Interviewer: What surface of the target does this binder cover?

Designer: It covers a largely hydrophobic stretch of strands and neighbouring loops on a bacterial YCII-like protein. The minibinder, 72 residues long, lays two helices across it. All structures and binding outcomes here are computer predictions, not measurements.

Interviewer: The target sequence is: MNYMLLIYLDEQAPQMDEAGAKKCGGLAERLGASGHWIAGGILQPTPTATSLRVRQGRRLVTDGPFAETREQLAGYMLIEAKDLDEALEIASQHPVAEFGTVEVRPLREIPVVEVAGRS

The starting binder, our first parent sequence, is: SERERRRREYEEEAESLAQQSEDVQARLKELQRLRRENPGDPDIERAIQEAAARLQMILEAEDAVEEAMAAQ

Modelled complex:
Amino acid sequence: MNYMLLIYLDEQAPQMDEAGAKKCGGLAERLGASGHWIAGGILQPTPTATSLRVRQGRRLVTDGPFAETREQLAGYMLIEAKDLDEALEIASQHPVAEFGTVEVRPLREIPVVEVAGRS
Amino acid sequence: SERERRRREYEEEAESLAQQSEDVQARLKELQRLRRENPGDPDIERAIQEAAARLQMILEAEDAVEEAMAAQ
Repeated sequence: MNYMLLIYLDEQAPQMDEAGAKKCGGLAERLGASGHWIAGGILQPTPTATSLRVRQGRRLVTDGPFAETREQLAGYMLIEAKDLDEALEIASQHPVAEFGTVEVRPLREIPVVEVAGRS
Repeated sequence: SERERRRREYEEEAESLAQQSEDVQARLKELQRLRRENPGDPDIERAIQEAAARLQMILEAEDAVEEAMAAQ
């Protein structure tokens, strides 16, 4: 089952140092070796964000993130894990878990046969 | 009522996001198969990263819609 790990931290607080960044890289390498890693990304801070909606054929574009929050989305990891307990164990190894939040979100199941037929 | 109309608009947006998520996940499964067949291909890796980033954005948008609906 695929899980999205959403990495939230307070942009106004001290940011992750070089040691924390090394731990993130080490985690990604271990997950790749164990077959859990699908993809991940580190996002630029929320002042660089742009939000888009389309209503009645009209594009509505605003500066900033879609929602206001206490902690801001800073990154994500898409992983394959056997269950939520394994996904939570993986999430607990992320350095942000100690001072921010790692949200673990399972992805919706989709039909395998119909998916395989799309190109 | 205006409140009822706004709620219907949020529900339509949630349905659209769910469809987009399904389409991106289908693409991602195909890309993961291609990566296994072509390890290290930079075009495949870029496509996977783009698909994963898109899924992250869709999940965030779904949360925002759900939060807005709950506030009504």

Each trial is compared with the parent sequence, the best design so far. Is binding preserved with the binder mutations Leu28Tyr and Ala61Phe?

Designer: Leu28, in the first helix, rests against target Ile38, while Ala61, in the second, has no steady partner. Predicted binding is greatly reduced, and no reliable complex emerges. Either aromatic ring might crowd the interface, but their effects can't be separated.

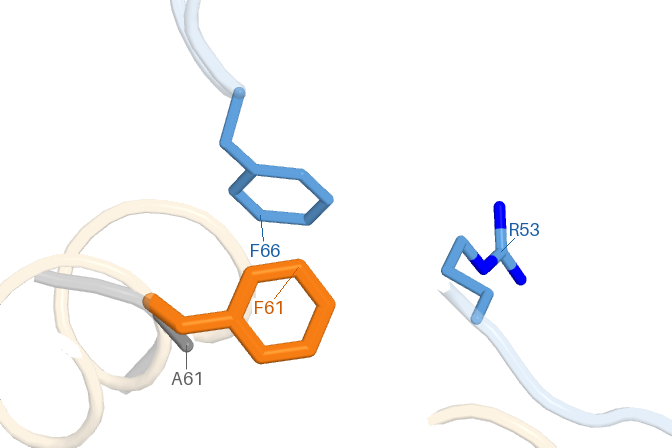
Ala61Phe is overlaid on the parent pose near target Arg53 and Phe66, with the old side chain gray, the new orange and target residues blue. Each close-up shows one of several predicted models, with close polar atoms joined by dashes; the description keeps to bonds found in a majority of the models.

Interviewer: Does Glu62Asp weaken or strengthen the association?

Designer: Glu62, in the second helix, forms a salt bridge with target Arg108. The mutation sharply weakens the modelled association, leaving the binder's placement uncertain. Aspartate keeps the charge but is one carbon shorter, so reach probably matters.

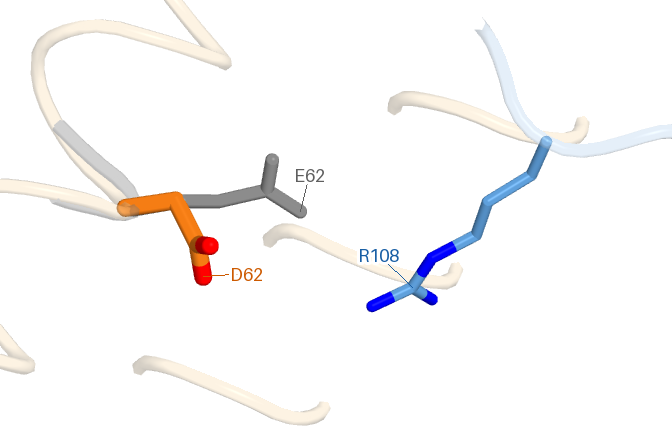
Glu62Asp is shown with target Arg108.

Interviewer: Is complex formation favoured or disfavoured by Gln25Met with Glu60Leu?

Designer: Gln25, in the first helix, lies against target Leu107 and Ile110, and Glu60, in the second, grazes target Leu73. Formation is predicted to be strongly disfavoured, with no dependable binding mode. Both mutations remove polar groups, and this trial alone can't say which matters.

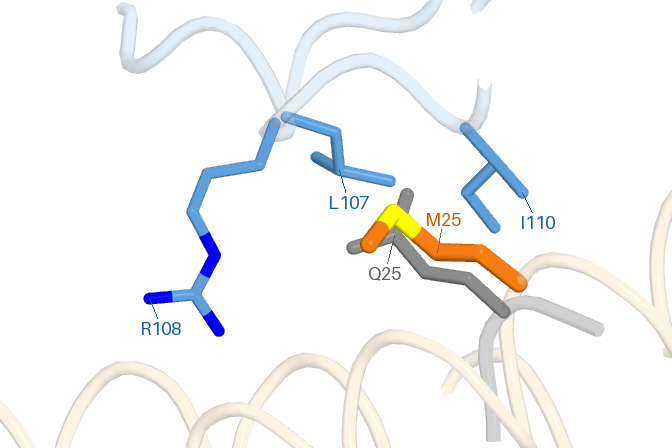
Gln25Met is shown with target Leu107, Arg108 and Ile110.

Interviewer: Is binding preserved with Gln25Asp alone?

Designer: This replaces the same glutamine beside target Leu107 and Ile110. Computed binding falls steeply, and the binder has no clear placement. A short, charged side chain probably suits those hydrophobic neighbours poorly.

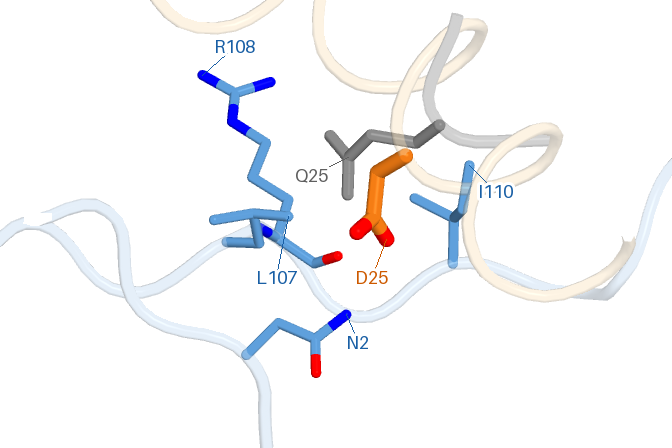
Gln25Asp is shown with target Asn2, Leu107, Arg108 and Ile110.

Interviewer: Does Arg33Gln weaken or strengthen the association?

Designer: Arg33, in the first helix, makes no lasting contact with the target. The mutation is predicted to do neither. Glutamine finds no steady partner either, which likely explains the indifference, and the starting design remains the parent sequence.

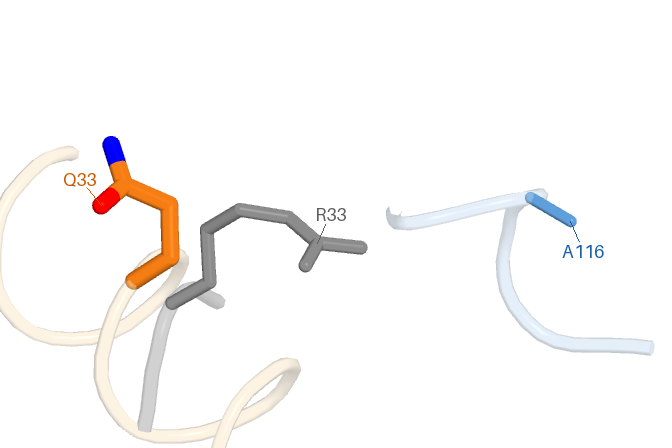
Arg33Gln is shown with target Ala116.

Interviewer: Is complex formation favoured or disfavoured by Ala26Leu?

Designer: Ala26, in the first helix, only brushes target Ile110. Formation is favoured in the prediction. Leucine settles against that isoleucine, plausibly burying hydrophobic loop surface that a methyl group hardly reaches. Ala26Leu joins the parent sequence.

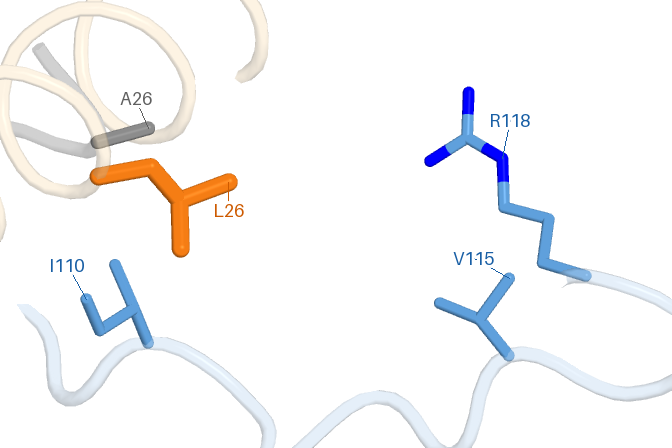
Ala26Leu is shown with target Ile110, Val115 and Arg118.

Interviewer: Is binding preserved in the Ile48Leu variant?

Designer: Ile48, in the second helix, sits against target Ile38. Predicted binding is essentially preserved. Leucine only skims target Ile38 and Ala39, and binder Gln49 loses its hydrogen bond to target Tyr76, but binder Leu28 gains contact with target Leu78. These shifts may cancel, and the mutation isn't kept.

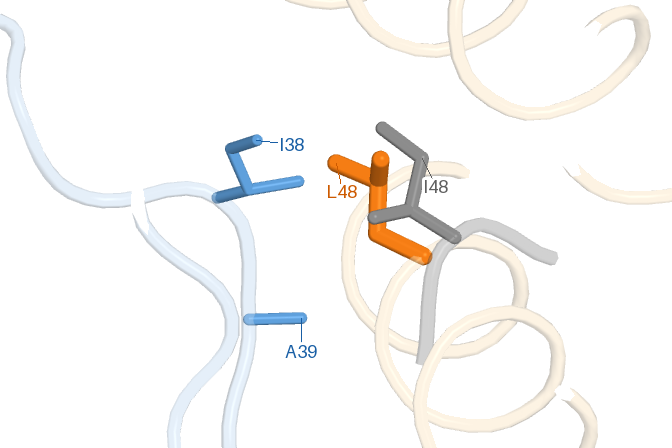
Ile48Leu is shown with target Ile38 and Ala39.

Interviewer: Does Gln56Gly weaken or strengthen the association?

Designer: Gln56, in the second helix, nestles among target Met4, Leu73 and Tyr76. The mutation weakens the computed association. Glycine scarcely reaches target Met4, Leu6 and Leu73. Binder Leu28 and Ala52 gain packing, and Gln49 trades its hydrogen bond to target Tyr76 for one involving backbone, but this apparently can't make up for the missing side chain.

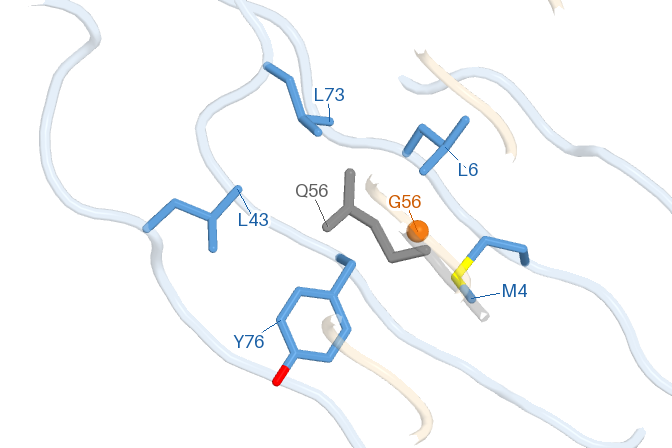
Gln56Gly is shown with target Met4, Leu6, Leu73 and Tyr76.

Interviewer: Does Ile48Met favour or disfavour complex formation?

Designer: The parent sequence still has Ile48 against target Ile38. Modelled formation is heavily disfavoured, with no trustworthy arrangement to inspect. Since leucine is tolerated, this spot may prefer a compact, branched side chain to a long, flexible one.

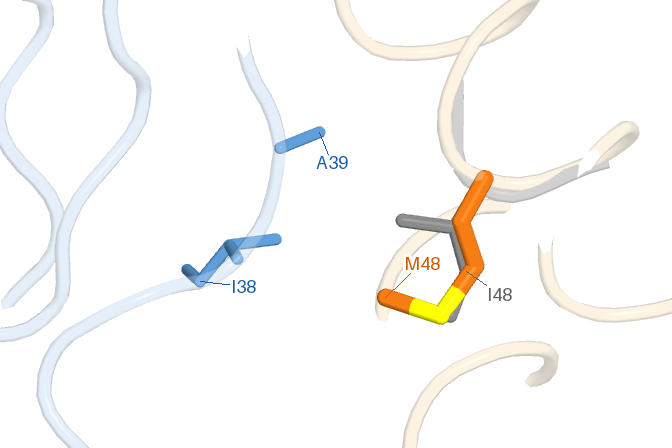
Ile48Met is shown with target Ile38 and Ala39.

Interviewer: Is binding preserved when Gln56Leu comes with Ala64Gly?

Designer: Gln56 contacts target Met4, Leu73 and Tyr76, and Ala64, further along the second helix, meets target Phe66. Predicted binding is preserved and improved. Leu56 lies against Leu73 and Tyr76, while Gly64 has no steady contact. Binder Tyr10 now meets target Arg55, and binder Asp63 is no longer close to the like-charged target Glu103. Leucine plausibly suits that hydrophobic patch, but neither mutation is isolated. Both enter the parent sequence.

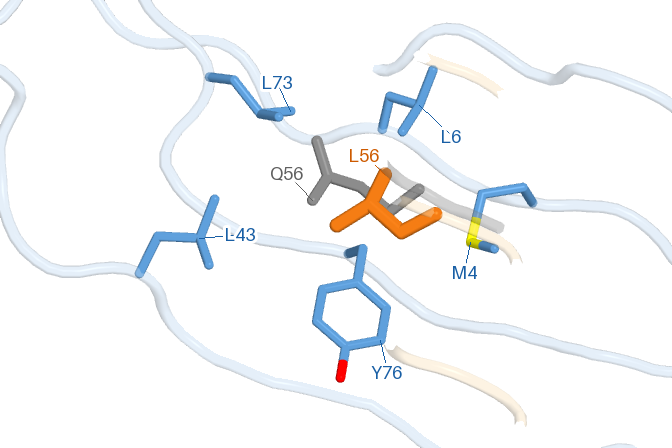
Gln56Leu is shown with target Met4, Leu6, Leu73 and Tyr76.

Interviewer: Does Ile48Tyr weaken or strengthen the association?

Designer: This again replaces the isoleucine facing target Ile38. It greatly weakens the predicted association, and no convincing complex results. The ring is probably too bulky to fit against that strand.

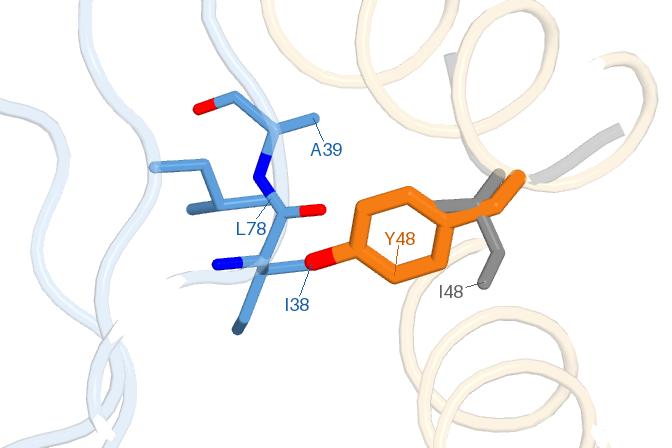
Ile48Tyr is overlaid on the parent pose near target Ile38, Ala39 and Leu78.

Interviewer: Is complex formation favoured or disfavoured by Gln32Asn?

Designer: Gln32, in the first helix, also leans on target Ile38. Formation is computed to be disfavoured. Asparagine keeps the amide but hardly reaches Ile38, suggesting that glutamine's extra carbon supplies useful packing.

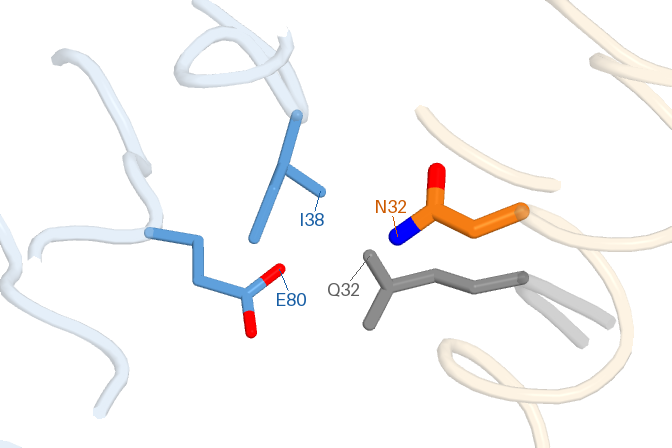
Gln32Asn is shown with target Ile38 and Glu80.

Interviewer: Is binding preserved with Glu60Leu on its own?

Designer: In the current parent sequence, Glu60 rests against target Leu73. Binding is expected to be preserved and improved. Leucine keeps that contact, probably as a better match than a carboxylate, and binder Glu22 gains contact with target Pro111. The mutation is carried forward. This casts suspicion on Gln25Met in the earlier pairing, although the parent sequence has since changed.

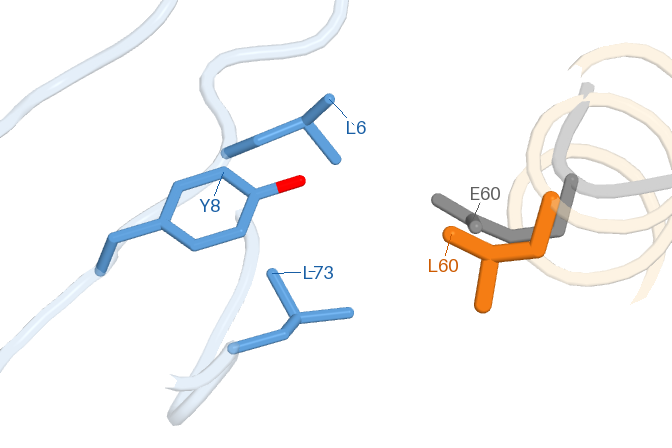
Glu60Leu is shown with target Leu6, Tyr8 and Leu73.

Interviewer: Do Gln25Lys and Gly64Trp together weaken or strengthen the association?

Designer: Gln25 touches target Leu107 and Ile110 and now also hydrogen-bonds to the backbone of Arg108, while Gly64 grazes target Phe66. The pair severely weakens the modelled association, leaving no reliable placement. Lysine may lose that hydrogen bond, or tryptophan may crowd Phe66, or both.

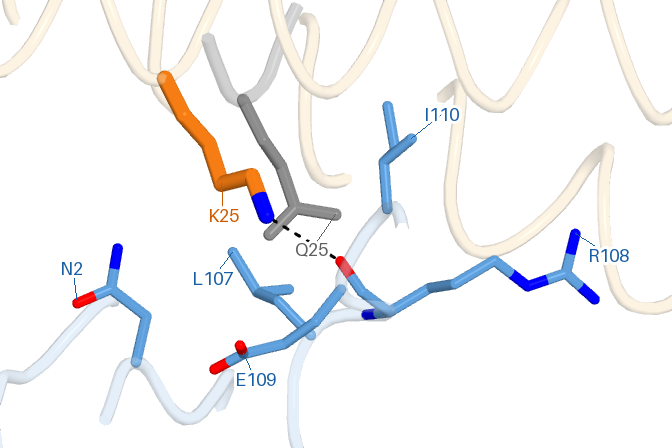
Gln25Lys is shown with target Leu107, Arg108, Glu109 and Ile110.

Interviewer: Is complex formation favoured or disfavoured by Leu59Val?

Designer: Leu59, in the second helix, lies against target Met4 and Arg105. Predicted formation is essentially unaffected. Valine retains only the Arg105 contact, so reaching Met4 from here seems dispensable. The parent sequence keeps leucine.

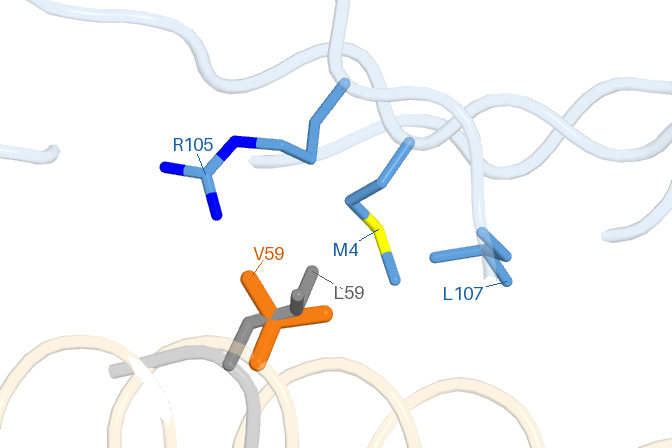
Leu59Val is shown with target Met4, Arg105 and Leu107.

Interviewer: Is binding preserved with Lys29Gln and Ala52Met?

Designer: Lys29, in the first helix, has no steady partner in this parent sequence, and Ala52, in the second, sits against target Leu78. Computed binding is greatly reduced, with no clear docking arrangement. Methionine may overfill the alanine's space, though Lys29Gln can't be ruled out.

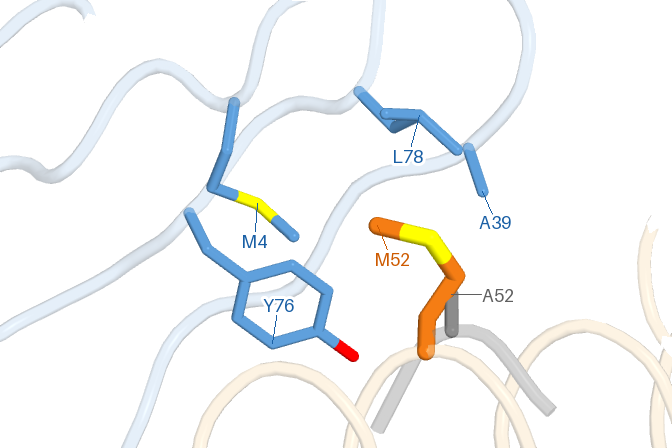
Ala52Met is shown with target Met4, Ala39, Tyr76 and Leu78.

Interviewer: Which design comes out best overall?

Designer: The one carrying Ala26Leu, Gln56Leu, Glu60Leu and Ala64Gly. It has a confidently modelled interface and is predicted to bind far better than the start.

Its sequence is: SERERRRREYEEEAESLAQQSEDVQLRLKELQRLRRENPGDPDIERAIQEAAARLLMILLAEDGVEEAMAAQ

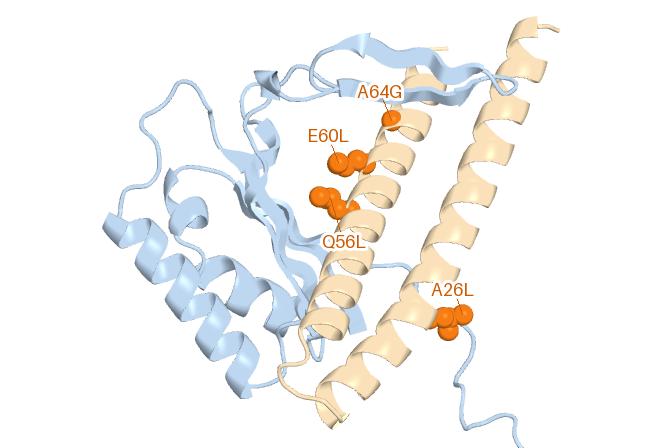
The final complex shows the target in pale blue and the binder in pale orange, with side chains that differ from the start as orange spheres.

Interviewer: What does this target want from a binder?

Designer: The predictions favour hydrophobic packing of moderate size: leucine at binder position 26 against target Ile110, and at 60 against Leu73. Leucine at 56, against target Tyr76, is favoured too, though only assessed alongside glycine at 64. Binder Leu28, Gln32 and Ile48 gather around target Ile38. Position 48 tolerates leucine, and 59 tolerates valine.

The favoured design also keeps its polar contacts. Binder Gln25, Arg35 and Gln49 hydrogen-bond to the target backbone, while Glu13, Glu62 and Asp63 pair with target Arg55, Arg108 and Arg105, respectively.

The predictions argue against shortening binder Gln32 or Glu62, and against glycine at 56, aspartate at 25, and methionine or tyrosine at 48. Other replacements at 25, and added bulk at 28, 52, 61 or 64, also look risky, though that evidence comes only from paired mutations.